The binder covered a surface of the ribosomal silencing factor RsfS where a face of β-strands meets short helices and loops. Aromatic and aliphatic side chains lie there alongside charged ones. Every structure and binding outcome described here was computed, and none was measured.

The target, from the Bacteroidota/Chlorobiota group: MIPRRTSDKKRATSASVRKLARLAVDGILEKKGHDTVVLDVHSVSGVADIFIVTTGDSDLQVKAIVESVRSTIRENEGERPWHVEGTDHMQWVLLDYVDLVVHVFLPEKRQFYDLERLWGDAPRAEVPDDAPSSEGISLIAGD

The starting design, a 74-residue minibinder: GEKKTYTIDAPFSPDDDKYFFYVILKLPNVLLNSNVKDEEPFKKAIDEIFEAYLRARKEGKNISVTVTVDFETN

This is the structural model for those sequences.
């Protein structure tokens, strides 16, 4: 009997979620999101494979980043978020694509809530703020 | 300012922590809609939920967390 591997959190992150992560980073960079971190959480989360955290300096920039991520993913993969929250005030927006979750924060909210501590042991990549796209950047180990 | 109470129920399973996201999603809406004077009680609530979540995940246990936040509006 080969046991079901859903409890084995060492399975590799799928090619499709890796592509969604690249598109999300592309959308973030297009609107100058900064301090962008990609967290490989597949071995520590029961829900998602990749979390992305980024920062916009104003509610208008947070909105622009969110819209850019959504349109980039929709135009290239046809995917819509399962759940979106925080859009009334654009202080902390969550985009839930099931296996990928994107968080867009104002700087003070990101520091105050310190959400990243939940995955302090997860492998992470820092995206250079002035990269033109995600191309050539290693977001997740194994490409 | 009016005194109000917000209750966060966060039942958690290591196999399905989607409800955890619903808890953290509520905080921005509560803060912004309630014109809250002091965010610190909400920070304490989210810290408590996060610590319980991390412990439950590490131990592979189901838990149920209920956090009550008392706050004041402007």

The binder touched RsfS mainly through two helices. The first laid Phe21, Leu25 and Pro28 against the target's Phe51, Leu94 and Trp92, while the second ran along the target from Lys109 to Leu118. Each round made substitutions in the baseline, meaning the best design so far.

Round 1 made D47E and L54P in the second helix, and predicted affinity fell. The binder's Asp47 had formed a salt bridge with the target's Arg117, and its Leu54 had rested on the target's Leu118. The variant could not be placed reliably on RsfS. Proline may have disturbed the helix, though its effect could not be separated from that of the longer acid.

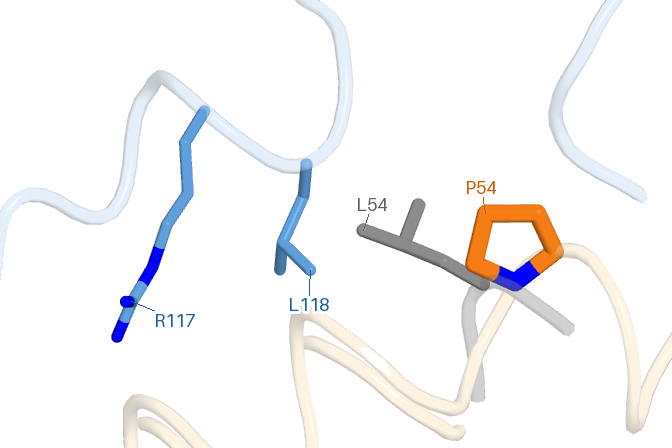
L54P, overlaid on the earlier pose near the target's Arg117 and Leu118, with the old side chain gray, the new one orange and target residues blue. Only one of the repeated predictions is pictured each time, with dashes for its possible hydrogen bonds; some don't hold up in repeat predictions, and the text doesn't count them.

With F21Y, Y22L and R57I in round 2, predicted affinity dropped. On the target, the original phenylalanine had touched Val47 and Phe51, the tyrosine had touched His83, and the arginine had hydrogen-bonded to the backbone of Val44 and Leu118. An isoleucine side chain cannot make those bonds, but without a dependable pose the cause stayed open.

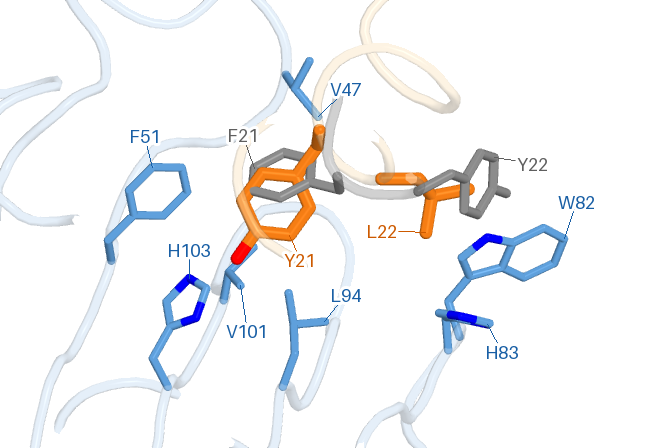
F21Y and Y22L, overlaid on the earlier pose near the target's Val47, Phe51 and His83.

Round 3 paired I24Y with E39I, and predicted affinity fell steeply. The binder's Ile24 had only grazed the target's Trp92 and Leu115, while its Glu39 had formed a salt bridge with the target's Lys109. No clear binding mode emerged. Losing the charge pair or crowding the interface with a ring could each have contributed.

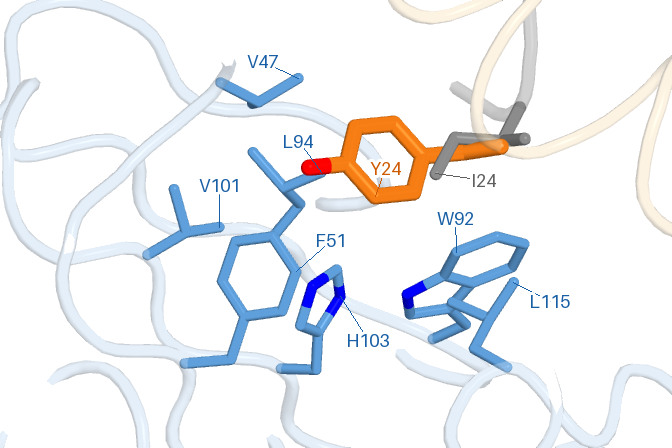
I24Y near the target's Trp92, Leu94, His103 and Leu115.

D16A and L25G lowered predicted affinity in round 4. The binder's Asp16, in a loop, had no lasting partner, whereas its Leu25 had leaned on the target's Leu94. Glycine removes that side chain and tends to loosen a helix, making it the likelier cause, although the variant's placement was uncertain.

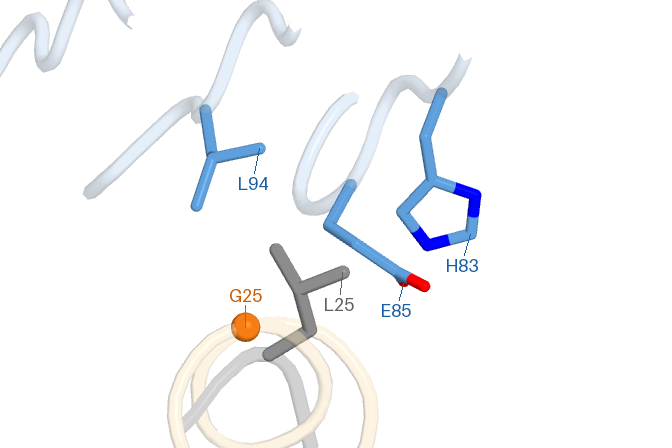
L25G beside the target's His83, Glu85 and Leu94.

Round 5 combined K18H, E39M and D47Y, and predicted affinity plunged. The binder's Lys18 had touched the target's Val47, and the two acids had paired with the target's Lys109 and Arg117. No trustworthy complex was predicted, plausibly because both salt bridges were removed at once.

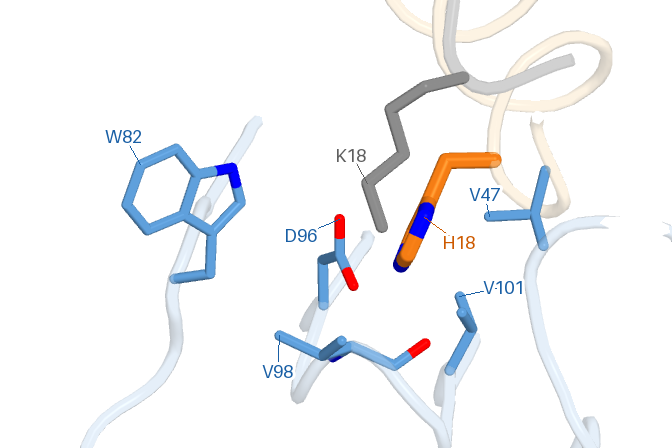
K18H, overlaid on the earlier pose near the target's Val47, Asp96 and Val98.

In round 6, D17P, E39P and F50L brought a large fall in predicted affinity. The binder's Asp17 had touched the target's Val47, and its Phe50 had spanned the target's Leu115, Arg117 and Leu118. The new contacts could not be established. Leucine may have covered less of that patch, and proline at binder position 39 both removed an acid and risked bending the helix.

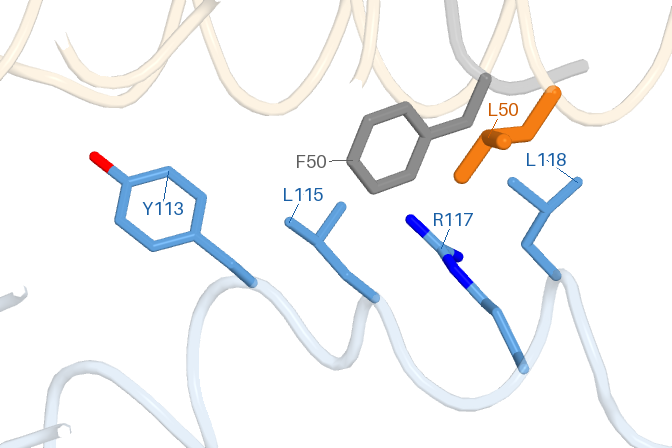
F50L beside the target's Leu115, Arg117 and Leu118.

Round 7 tried D16I, L32N and K43I, and predicted affinity fell sharply. The binder's Leu32 had lain against the target's His89 and Gln91, and its Lys43 had touched the target's Phe112 and Tyr113, hydrogen-bonding to the backbone of the former. With no settled pose, the contacts could not show which change mattered.

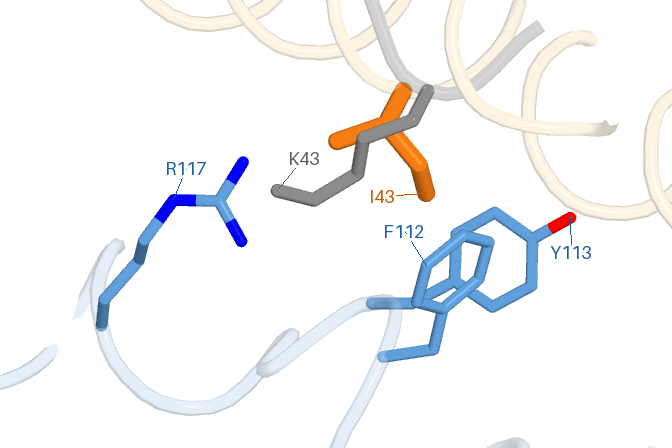
K43I near the target's Phe112, Tyr113 and Arg117.

L25V and E39S, in round 8, sent predicted affinity far down. Valine has less reach than leucine toward the target's Leu94, and serine offers no charge to the target's Lys109. Either might explain the loss, but the variant's position was too uncertain to tell. The starting design remained the baseline.

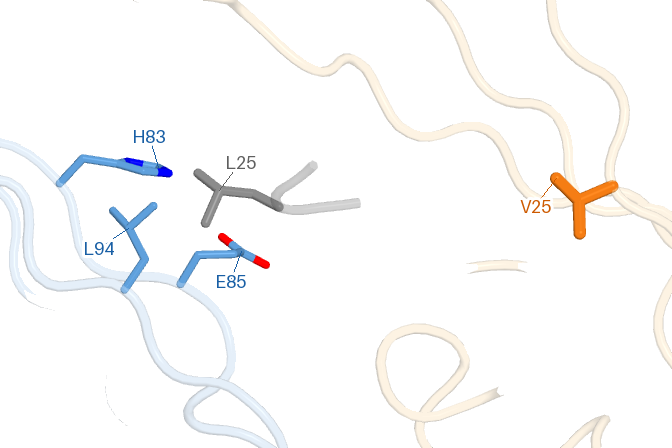
L25V, overlaid on the earlier pose beside the target's His83, Glu85 and Leu94.

Round 9 made the single substitution P28D, and predicted affinity rose. The proline, in the binder's first helix, had rested on the target's Trp92. Aspartate instead formed a salt bridge with the target's Lys109 and lay against its Tyr113 with a hydrogen bond. Elsewhere, the binder's Lys18 gained contacts with the target's Asp96, Val98 and Val101, while the binder's Glu39 lost its salt bridge and its Phe21 left the target's Val47. The gain probably came from a well-placed acid, perhaps helped by removing proline from a helix. This variant became the baseline.

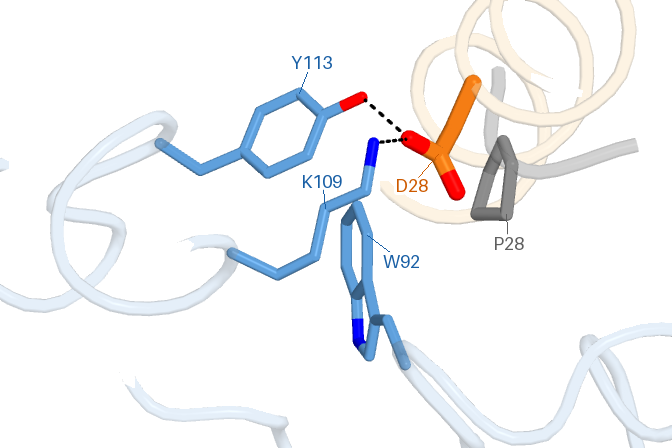
P28D among the target's Trp92, Lys109 and Tyr113.

Round 10 introduced D17I and I24L, which raised predicted affinity. In the baseline, the binder's Asp17 had hydrogen-bonded to the target's Ser45. Isoleucine exchanged that for nonpolar contact with the target's Phe51 and Leu118, which may have suited this oily patch better. The binder's new Leu24 kept contact with the target's Trp92 but not its Tyr113. Neither substitution was tested alone, and both were carried forward.

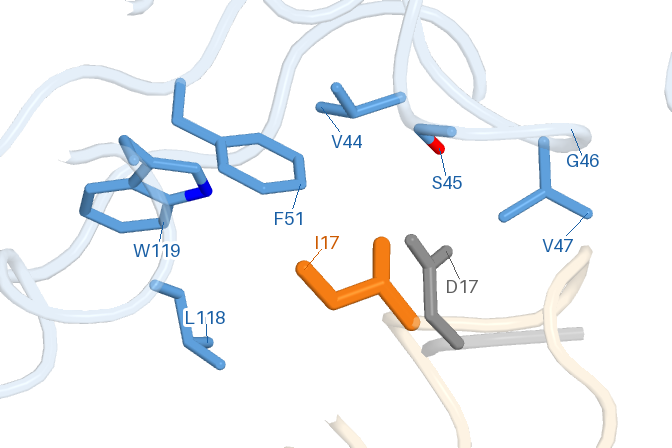
D17I near the target's Ser45, Phe51 and Leu118.

With F21Q, L25Y and I46H in round 11, predicted affinity fell a long way. The binder's Phe21 had nestled among the target's Phe51, Leu94, Val101, His103, Leu115 and Trp119, of which glutamine reached only Phe51 and His103. The new tyrosine lost the target's Leu94, and the histidine lost its Phe112. All three newcomers made hydrogen bonds, which apparently did not repay the combined loss of nonpolar packing.

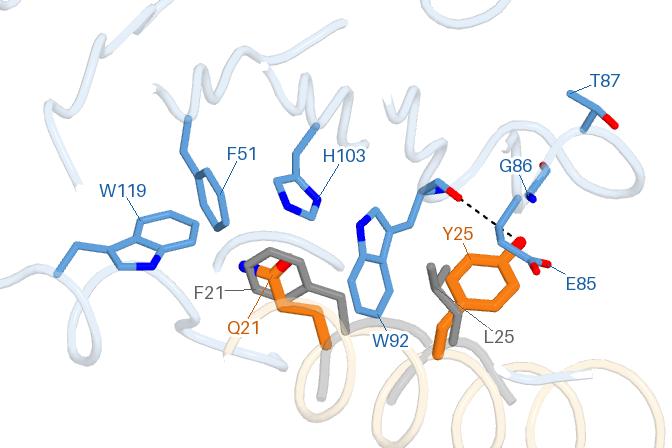
F21Q and L25Y near the target's Phe51, Gly86, Trp92 and His103.

Round 12 tested I17P alone, and predicted affinity held about level. Proline kept the contact with the target's Phe51 and exchanged its Leu118 for Trp119, with gains and losses elsewhere. This binder loop seemed to accept either nonpolar residue, and the baseline kept isoleucine.

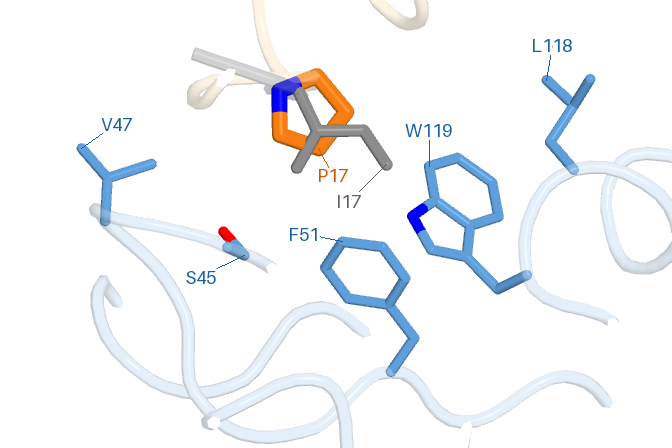
I17P beside the target's Phe51, Leu118 and Trp119.

D28R and I46R, in round 13, cut predicted affinity severely. At binder position 28, the salt bridge with the target's Lys109 gave way to two positive charges close together. At position 46, an isoleucine lying against the target's Phe112 and Tyr113 became an arginine near the target's Arg117. Both arginines found hydrogen bonds, but charge repulsion probably outweighed them.

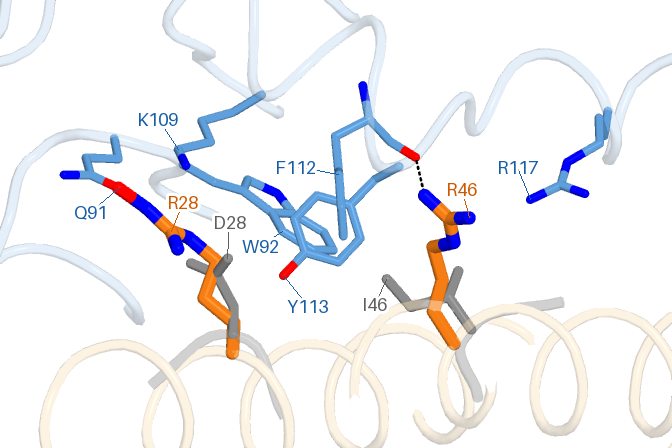
D28R and I46R near the target's Lys109, Phe112, Tyr113 and Arg117.

Round 14 made K43Q and left predicted affinity essentially unchanged. Lysine and glutamine both leaned on the target's Phe112, suggesting that this contact did not need a charge. The substitution was not kept.

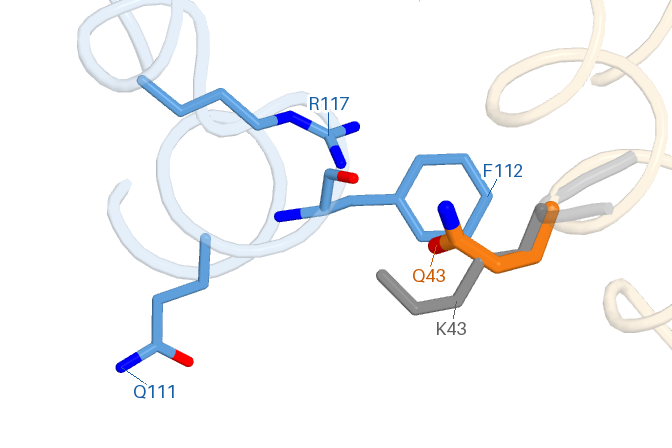
K43Q beside the target's Gln111, Phe112 and Arg117.

In round 15, F20I lifted predicted affinity. Both the old and new side chains, in the binder's first helix, touched the target's Leu118, and the binder's Ile17 gained contact with the target's Ser45. The smaller residue may have let the surfaces settle together, but the contacts did little to explain the rise. The variant became the baseline.

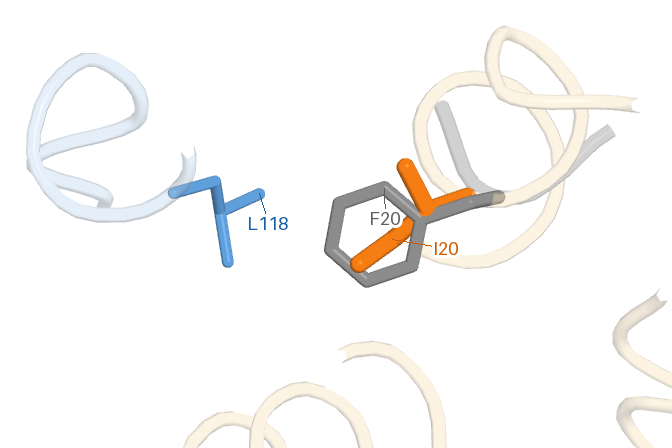
F20I next to the target's Leu118.

Round 16 brought together P11T, I17P and I46V, and predicted affinity rose. Binder position 11, in a strand, had no stable target contact before or after. The new proline kept the target's Val41 and Phe51 but lost Ser45, and the valine kept the target's Tyr113 but lost Phe112. Farther off, the binder's Tyr22 reached the target's Ile2, and its Arg57 gained a salt bridge with the target's Asp121. The benefit may therefore have been indirect, and I17P alone had been neutral in an earlier baseline. All three substitutions were kept.

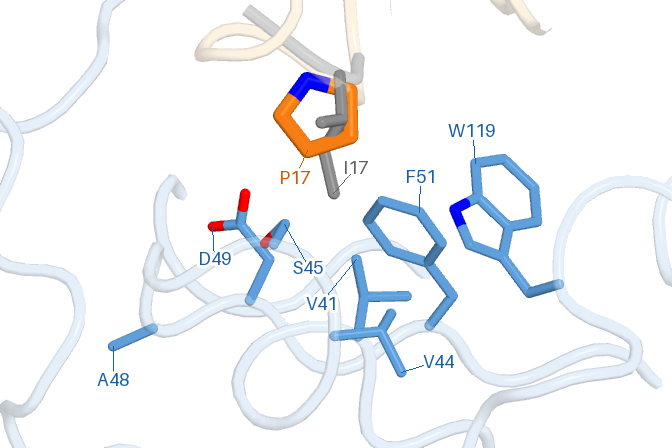
I17P near the target's Val41, Ser45 and Phe51.

After D15N, F21N and F42W in round 17, predicted affinity stayed about the same. Binder position 15 only brushed the target either way. Asparagine at position 21 retained just the target's Leu94 and His103, while the new tryptophan made fuller contact with the target's Phe112, and the binder's Pro17 and Ile20 reached the target's Trp119. Those gains may have offset the missing ring. The baseline stood.

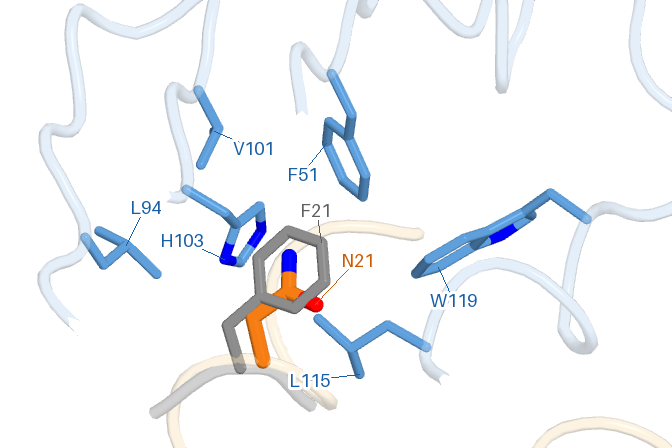
F21N among the target's Phe51, Leu94, His103 and Trp119.

The best design was the one from round 16, with predicted affinity far above that of the start. It carried P11T, D17P, F20I, I24L, P28D and I46V.

Its sequence: GEKKTYTIDATFSPDDPKYIFYVLLKLDNVLLNSNVKDEEPFKKAVDEIFEAYLRARKEGKNISVTVTVDFETN

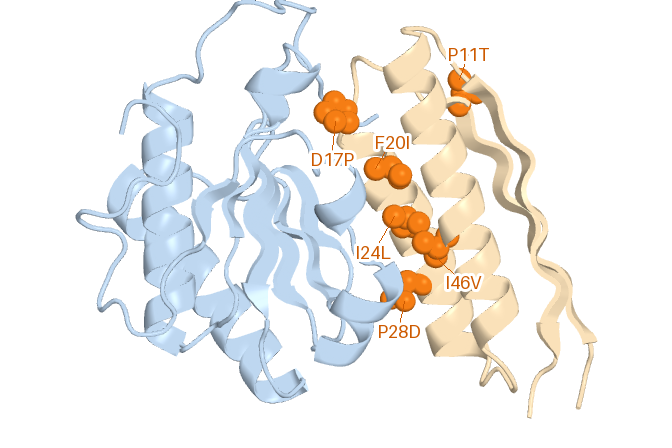
The whole final complex, with the target pale blue, the binder pale orange and side chains that differ from the start as orange spheres.

The predictions favored a binder with a nonpolar core and well-matched charges around it. The clearest preferences, each isolated by a single substitution, were aspartate at binder position 28, facing the target's Lys109 and Tyr113, and isoleucine over phenylalanine at position 20, beside the target's Leu118. Isoleucine or proline suited position 17, against the target's Phe51. The binder's Phe21, Leu24 and Leu25 covered the strand face around the target's Trp92 and Leu94, although the ring at 21 was replaceable alongside other changes. On the second helix, Val46, Phe50 and Leu54 covered the target from Tyr113 to Leu118, and position 43 accepted lysine or glutamine. The binder's Lys18, Asp47 and Arg57 paired with the target's Asp96, Arg117 and Asp121, respectively.

The features to avoid were less certain, because every fall involved several substitutions. The predictions disfavored variants that put arginine at binder positions 28 and 46 near the target's positive charges, added proline to the second helix, shrank the binder's Leu25, left the target's Lys109 without an acidic partner, or traded nonpolar packing for hydrogen bonds at several core positions at once.